Mutations in a minibinder against the PTS system sorbose-specific EIIB component

The target is the PTS system sorbose-specific EIIB component from the Terrabacteria group.

Target sequence: MSVVMARIDNRLLHGIIVTQWAPVSGATRVMVIDDKVAGDEVLKSTMRMARPAGMAVSIISEETALKNFAAGKYDREKVFVIAKEPETMLHLVESGIELPSLIVGGSLVKEGGVQLTQRAYASAENVQSYKALIAHGVKVTAQFVPADKPVSVADLI

Starting binder sequence: DDNLVYSETAYSEDGKKKLSVGLYKKSKEDVVLIYDENGKIIFEVKQKGISIEMAKKIFNLFL

The predicted pose of the binder on its target:
């Protein structure tokens, strides 16, 4: 089985994921890929408390995610992947993981960056990662909540 | 509810939504409920040993 939804979100697993995105994902597992949270048991424990009903939760490092995908651990699952930066998603794709689409939900405001939505910015490095993802055939859209009209990131960068 | 030991109302990060949390201490387990501004429950977690501090941290994930 493959990734069924992927999202860039600077808050990772939080309220709109639980109440809005997870319910429409079709996923059986939400996977947070973030080295800092994976290595901090307090942050990890708190975030795990926001587990969407009926879903398994993974809060893991990028290295662990790559290893587990390569080992086929998730082959029979539907995975919703969340990360802070598009570089993480690019590394997944470069490793051979199928990622048909990527939703850019939220990022920190950065001076000099490209604004994608009211809630999402892309640094010059992010823009290069998004372009690389698009070149791999990933459909990249910007959208904060499911009710928003999605905007093609290819049109903005 | 007589089991309610903590509650709070706050605005979401963008200031557009008013949310509430309640922590209920019940005999078999503790319950955290998060409500939207109309009183609709939008999130629930049940387990033993949910402190007020943990309930606040959970609530913050929704703000």
């Amino acid at each position: 089985m493959s990734v069924v939804m992927a999202r860039i979100d600077n808050r990772l697993l939080h309220g709109i994921i639980v109440t809005q995105w997870a319910p429409v994902s079709g996923a059986t597992r939400v996977m947070v890929i973030d080295d800092k949270v994976a290595g901090d048991e307090v942050l990890k424990s708190t975030m795990r408390m926001a587990r969407p009903a009926g879903m398994a939760v993974s809060i893991i490092s990028e290295e662990t995610a790559l290893k587990n995908f390569a080992a086929g651990k998730y082959d029979r699952e539907k995975v919703f992947v969340i990360a802070k930066e598009p570089e993480t998603m690019l590394h997944l794709v470069e490793s051979g993981i199928e990622l048909p689409s990527l939703i850019v939900g939220g990022s920190l405001v950065k001076e000099g960056g490209v604004q994608l939505t009211q809630r999402a910015y892309a640094s010059a490095e992010n823009v290069q990662s998004y372009k690389a993802l698009i070149a791999h055939g990933v459909k990249v859209t910007a959208q904060f909540v499911p009710a928003d009209k999605p905007v093609s990131v290819a049109d903005l960068i | 509810d007589d089991n309610l030991v903590y509650s709070e109302t706050a605005y979401s990060e963008d200031g557009k939504k008013k949310l509430s949390v309640g922590l209920y201490k019940k005999s078999k387990e503790d319950v955290v409920l998060i409500y939207d501004e109309n009183g609709k429950i939008i999130f629930e977690v049940k387990q033993k040993g949910i402190s007020i501090e943990m309930a606040k941290k959970i609530f913050n994930l929704f703000l």

Nothing was measured in the laboratory: all structures are predicted, and each effect is judged by a computed interface score.

The first candidate puts isoleucine in place of the binder's terminal Leu63, which only grazes target Arg11. Predicted binding is essentially unchanged, and the starting design remains the current lead. Ile63 forms a backbone hydrogen bond to Arg11, and binder Glu13 and Leu61 gain contacts with target His14, but the loss of the salt bridge from binder Asp14 to target Arg119 may offset these gains.

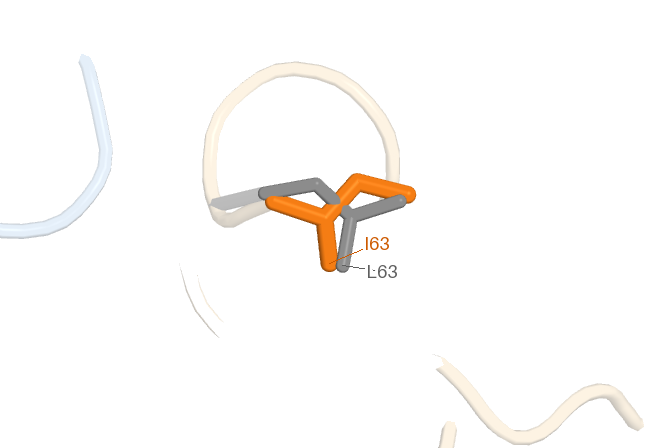
Isoleucine in place of Leu63, with the old side chain gray and the new one orange; target residues, blue in close-ups, are too distant to appear here. Only one of the repeated predictions is pictured each time, with dashes for its possible hydrogen bonds; only those that persist from model to model count as bonds in the text.

Valine is next tried in place of Leu61, a binder helix residue that rests against target Thr46 and hydrogen-bonds through its backbone to target Arg11 and Gly15. The candidate is inferior by the score. It cannot be placed reliably on the target, perhaps because valine is shorter and less suited to a helix.

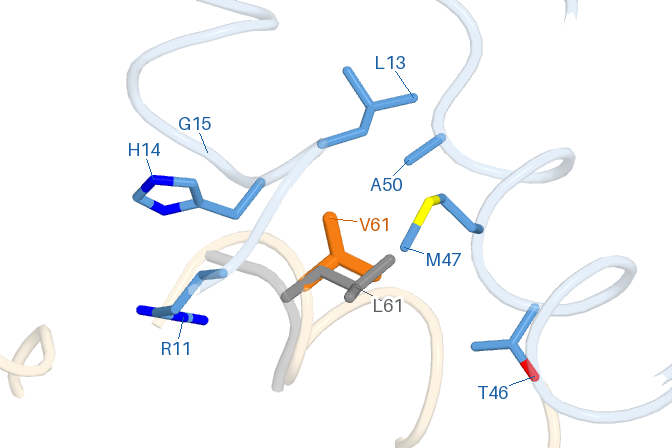
Valine in place of Leu61, with target Arg11, Gly15 and Thr46.

Glutamine in place of Leu61 alters the same contact with target Arg11, Gly15 and Thr46. Predicted binding is much weaker. No dependable complex emerges, suggesting that a polar amide is a poor substitute for leucine's hydrocarbon here.

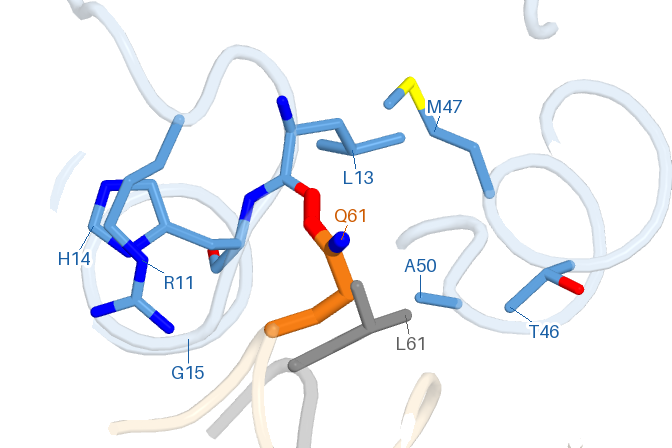
Glutamine in place of Leu61, with target Arg11, Gly15 and Thr46.

Another candidate has proline in place of Lys57, which leans on target Thr46 from the binder's helix. By the score, it is far inferior. The binding mode is uncertain; proline lacks a backbone amide hydrogen and probably disrupts the helix.

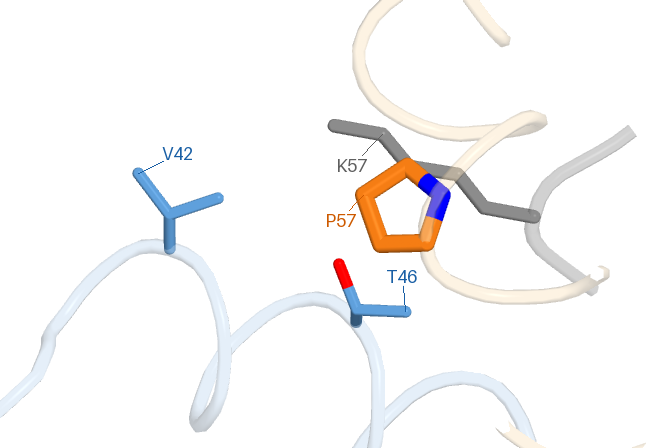
Proline in place of Lys57, beside target Val42 and Thr46.

On the binder's fourth strand, leucine goes in place of Phe43, which contacts target Val18 and Ala50. Predicted binding weakens. With no trustworthy arrangement of the two chains, contacts cannot explain the result.

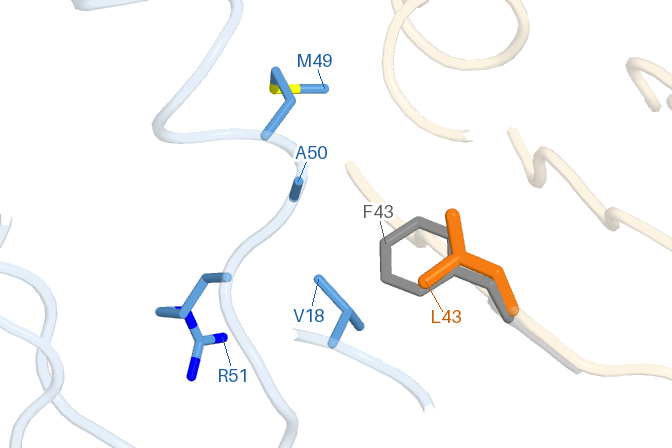
Leucine in place of Phe43, laid onto the earlier design's pose, with target Val18, Met49 and Ala50.

Histidine in place of Phe43 offers a different ring where the binder meets target Val18 and Ala50. This candidate is superior by the score and becomes the current lead. His43 keeps the Ala50 contact and hydrogen-bonds to the backbone of target Met49, although binder Met54 loses its packing against that residue. The gain plausibly comes from the hydrogen bond, which neither a phenylalanine nor a leucine side chain can make.

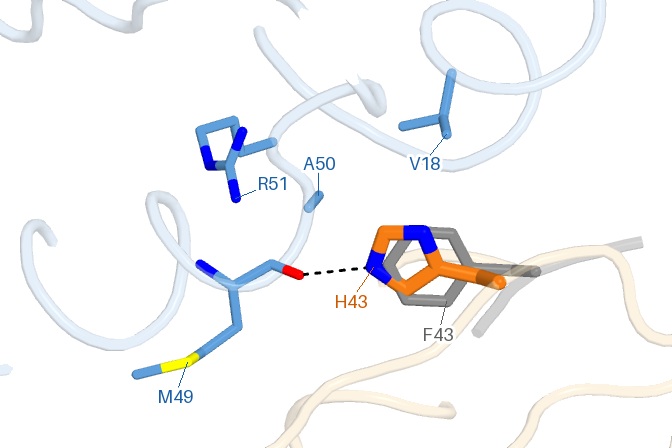
Histidine in place of Phe43, with target Val18, Met49 and Ala50.

The next candidate combines glutamine in place of Met54, methionine in place of Leu61 and valine in place of Leu63. In the current lead, Met54 and Leu63 only brush target Thr46 and Arg11, respectively, while Leu61 engages both of those and Gly15. Predicted binding is weaker. Met61 reaches target Ala50 but gives up the backbone bond to Arg11, and Gln54 and Val63 stay peripheral. Binder Glu13 gains contacts with target His14 and Gly15, while binder Asp14, Gln47 and Lys57 lose theirs. No single mutation can be blamed.

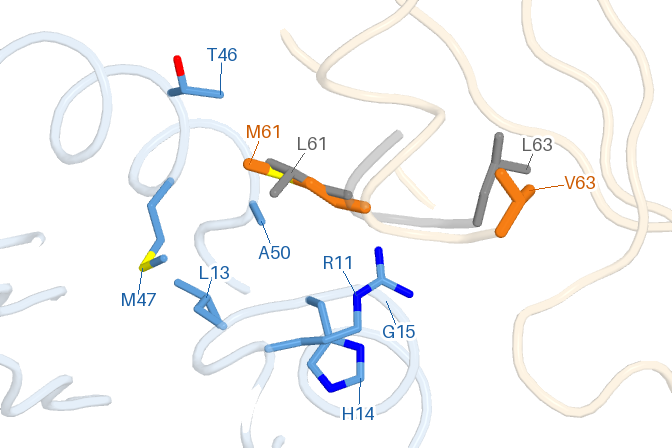
Methionine in place of Leu61 and valine in place of Leu63, with target Arg11, Gly15, Thr46 and Ala50.

Alanine in place of Leu61 shortens the binder side chain lying against target Thr46. The result is far inferior by the score. The complex is poorly defined, probably because a methyl group cannot fill the space that leucine occupies.

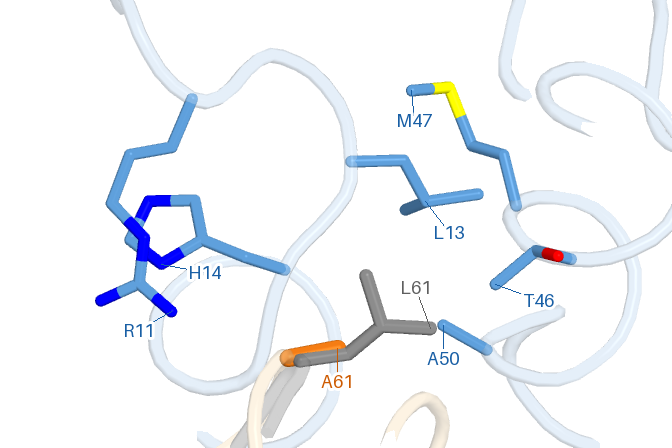
Alanine in place of Leu61, with target Arg11, Thr46 and Ala50.

Glutamate in place of Asp14, valine in place of Leu61 and leucine in place of Phe62 are then tested together. On the target, Asp14 pairs with Arg119, Leu61 meets Arg11, Gly15 and Thr46, and Phe62 covers Gly15, Val18, Thr19 and Ala50. Predicted binding becomes much weaker. No reliable placement is found. Val61 was already unfavorable alone, and the effects of the other mutations cannot be separated.

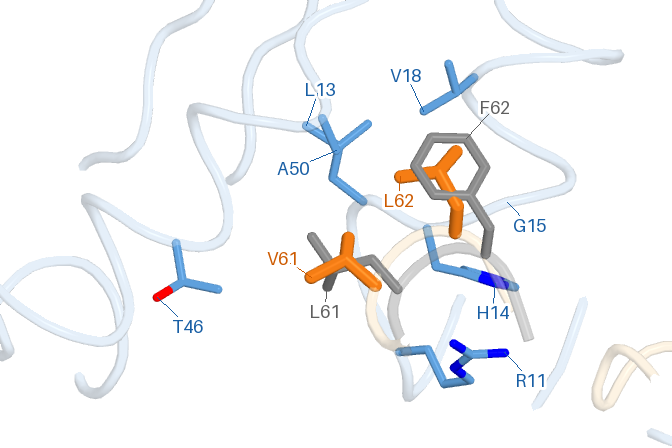
Valine in place of Leu61 and leucine in place of Phe62, with target Arg11, Gly15, Val18 and Thr46.

Tyrosine in place of Lys57 brings an aromatic ring to the binder's contact with target Thr46. The score rates this candidate far inferior. Its position on the target is unresolved, but the rigid ring may be too bulky where a flexible lysine fits.

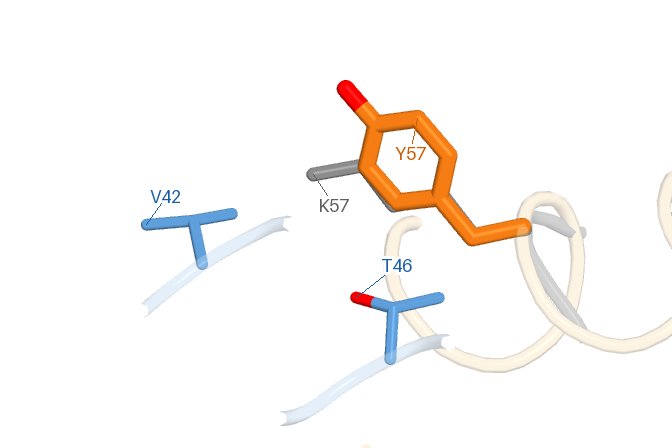
Tyrosine in place of Lys57, beside target Val42 and Thr46.

Alanine in place of Lys57 brings a methyl group to the same contact with target Thr46. Predicted binding is stronger, and the mutation joins His43 in the current lead. Ala57 still touches Thr46; binder Met54 regains target Met49 and binder Ile58 reaches target Ala50, while binder Gln47 loses its packing against Met49. A small, helix-favoring residue may let the helix sit closer, consistent with the results for proline and tyrosine.

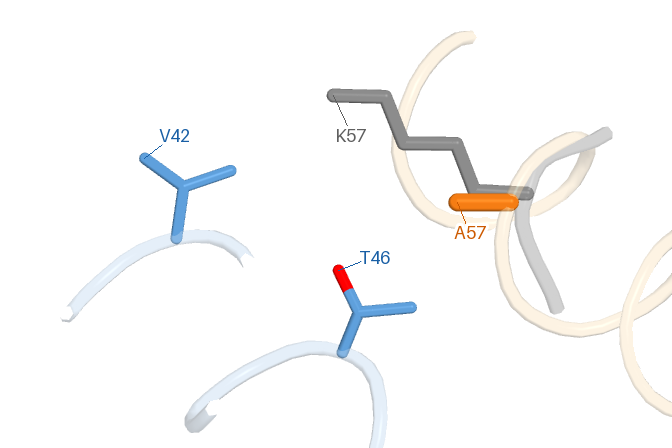
Alanine in place of Lys57, beside target Val42 and Thr46.

Glutamate is tried in place of Gln47, a fourth-strand binder residue that now only skims target Met49. The score is about level, so the mutation is not kept. Glu47 settles against Met49 while binder Ile58 loses target Ala50, possibly an even trade.

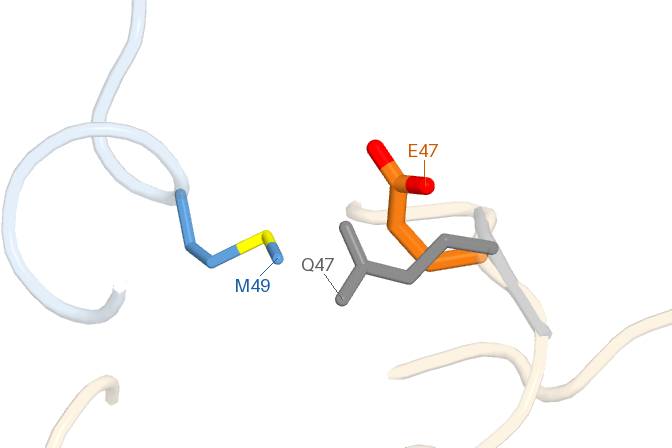
Glutamate in place of Gln47, beside target Met49.

Isoleucine in place of Leu61 moves the branch point of the binder residue that meets target Arg11, Gly15 and Thr46. This candidate is inferior by the score. Ile61 retains those contacts and adds target His14 and Ala50, though binder Ile58 loses Ala50. The contacts give no clear explanation; branching next to the backbone, as in valine, may suit the helix less well.

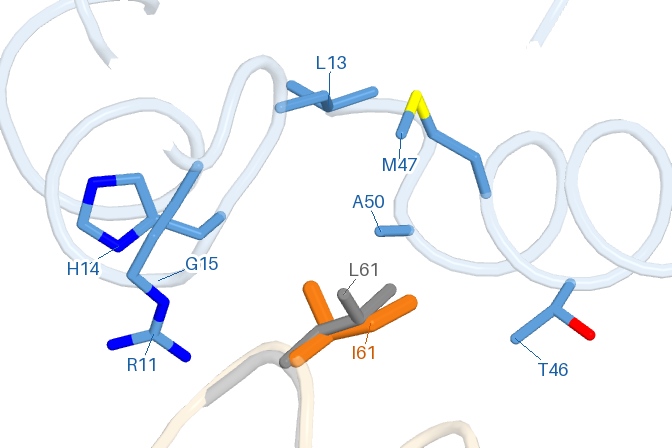
Isoleucine in place of Leu61, with target Arg11, His14, Thr46 and Ala50.

Earlier in the binder's helix, isoleucine goes in place of Met54, which lies against target Met49. Predicted binding is far weaker. The model settles on no reliable complex, and branching next to the backbone is again a possible cause.

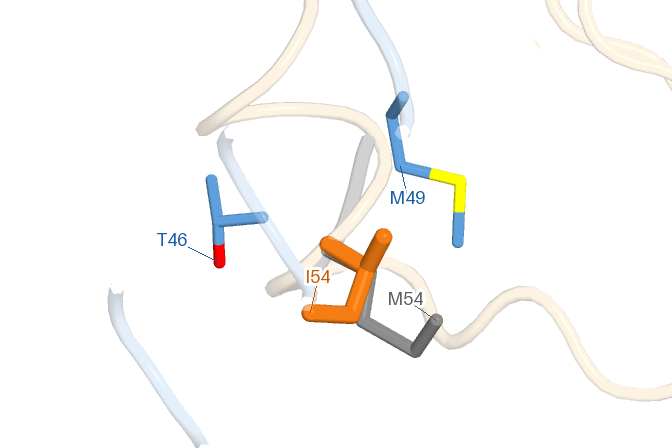
Isoleucine in place of Met54, with target Thr46 and Met49.

Another candidate carries serine in place of Thr9, glutamate in place of Met54 and leucine in place of Ile58. Thr9, on the binder's first strand, has no consistent target contact; Met54 touches target Met49, and Ile58 touches Met49 and Ala50. The combination is superior by the score, and all three mutations enter the current lead. The new residues keep the same partners, so contacts do not explain the gain. Leucine favors helices more than isoleucine does, but no mutation can be credited individually.

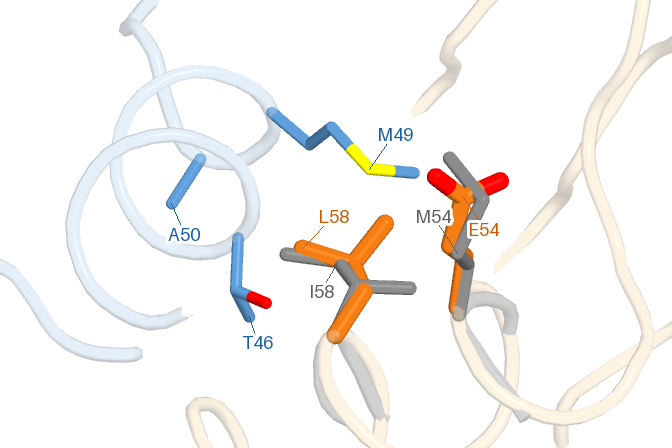
Leucine in place of Ile58 and glutamate in place of Met54, with target Thr46, Met49 and Ala50.

Lysine in place of Glu13, phenylalanine in place of Val45 and valine in place of Phe62 come next. On the target, Glu13 forms a salt bridge with Arg11, Val45 contacts Met49, and Phe62 lies over Gly15, Val18 and Thr19. Much weaker binding is predicted. The docking is uncertain; charge repulsion at Arg11, crowding at Met49 and loss of the Phe62 ring could each contribute.

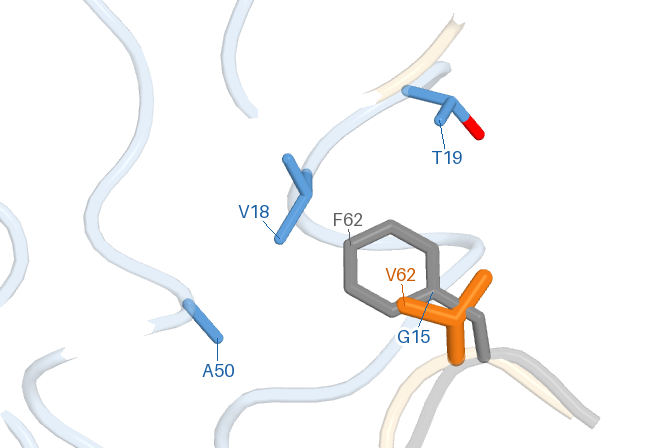
Valine in place of Phe62, laid onto the earlier design's pose, with target Gly15, Val18 and Thr19.

Arginine in place of Phe62 changes only the binder residue covering target Gly15, Val18 and Thr19. By the score, the candidate is far inferior. No credible binding mode results, and a flexible, charged side chain likely suits this largely nonpolar patch poorly.

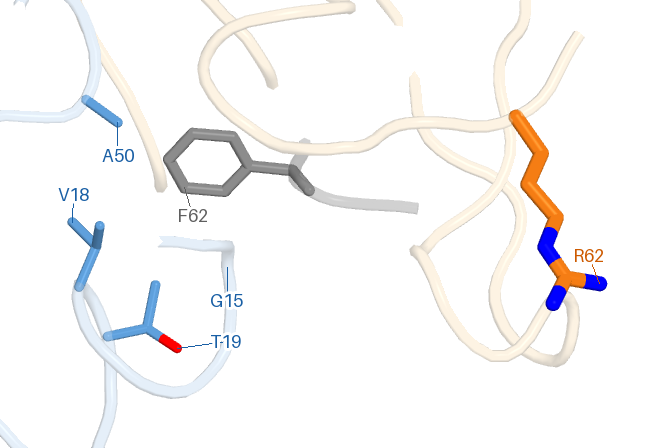
Arginine in place of Phe62, laid onto the earlier design's pose, with target Gly15, Val18 and Thr19.

A further candidate has methionine in place of Glu54, glutamine in place of Leu58 and serine in place of Phe62. Glu54 contacts target Met49, Leu58 contacts Met49 and Ala50, and Phe62 contacts Gly15, Val18 and Thr19. Predicted binding is much weaker, and the current lead stands. The complex cannot be modelled with confidence. Making two hydrophobic contact residues polar is a likely cause, though neither change is isolated.

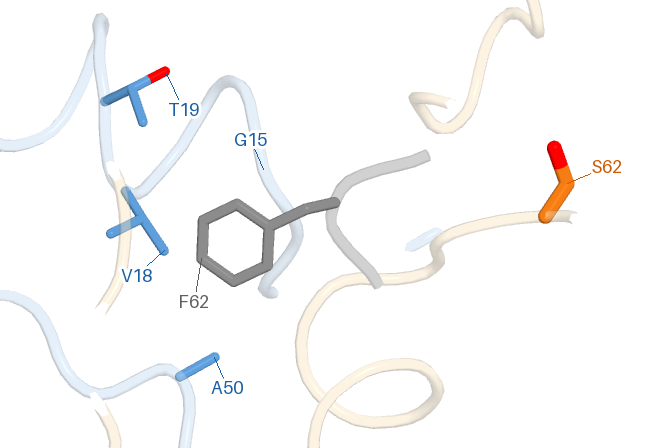
Serine in place of Phe62, laid onto the earlier design's pose, with target Gly15, Val18 and Thr19.

The best design overall carries Ser9, His43, Glu54, Ala57 and Leu58. It is far superior to the starting binder by the score, and its interface is confidently predicted.

Final binder sequence: DDNLVYSESAYSEDGKKKLSVGLYKKSKEDVVLIYDENGKIIHEVKQKGISIEEAKALFNLFL

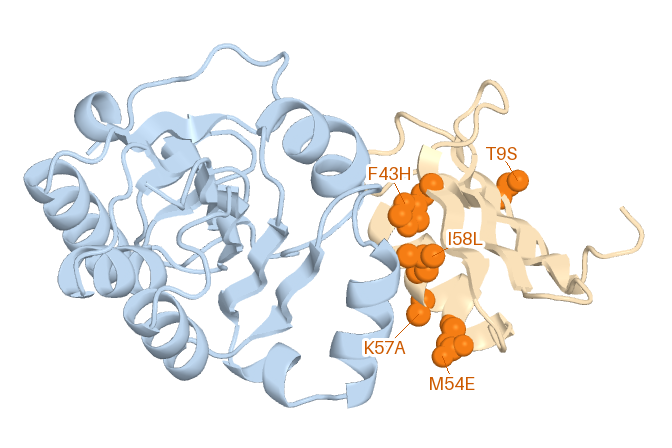
The whole final complex, with the target pale blue, the binder pale orange and side chains that differ from the start as orange spheres.

The predictions favor a binder helix that presents Leu61 to target Thr46, Phe62 to target Gly15, Val18 and Thr19, and a hydrophobic residue such as Leu58 to target Met49 and Ala50. They prefer a small alanine at binder position 57 and, at 43, a histidine that can hydrogen-bond to the target backbone. Around this core, binder Ile42 meets target Thr19, and binder Val45 and Glu54 meet target Met49. The best model also keeps backbone hydrogen bonds from binder Asn60 and Leu61 to target Arg11 and from Leu61 to Gly15, with the acidic loop residues Glu13 and Asp14 paired to target Arg11 and Arg119. The predictions disfavor every replacement tried for Leu61, arginine at 62, proline or tyrosine at 57, isoleucine at 54 and leucine at 43; smaller residues at 62 also fare poorly, though they were tested only in combination.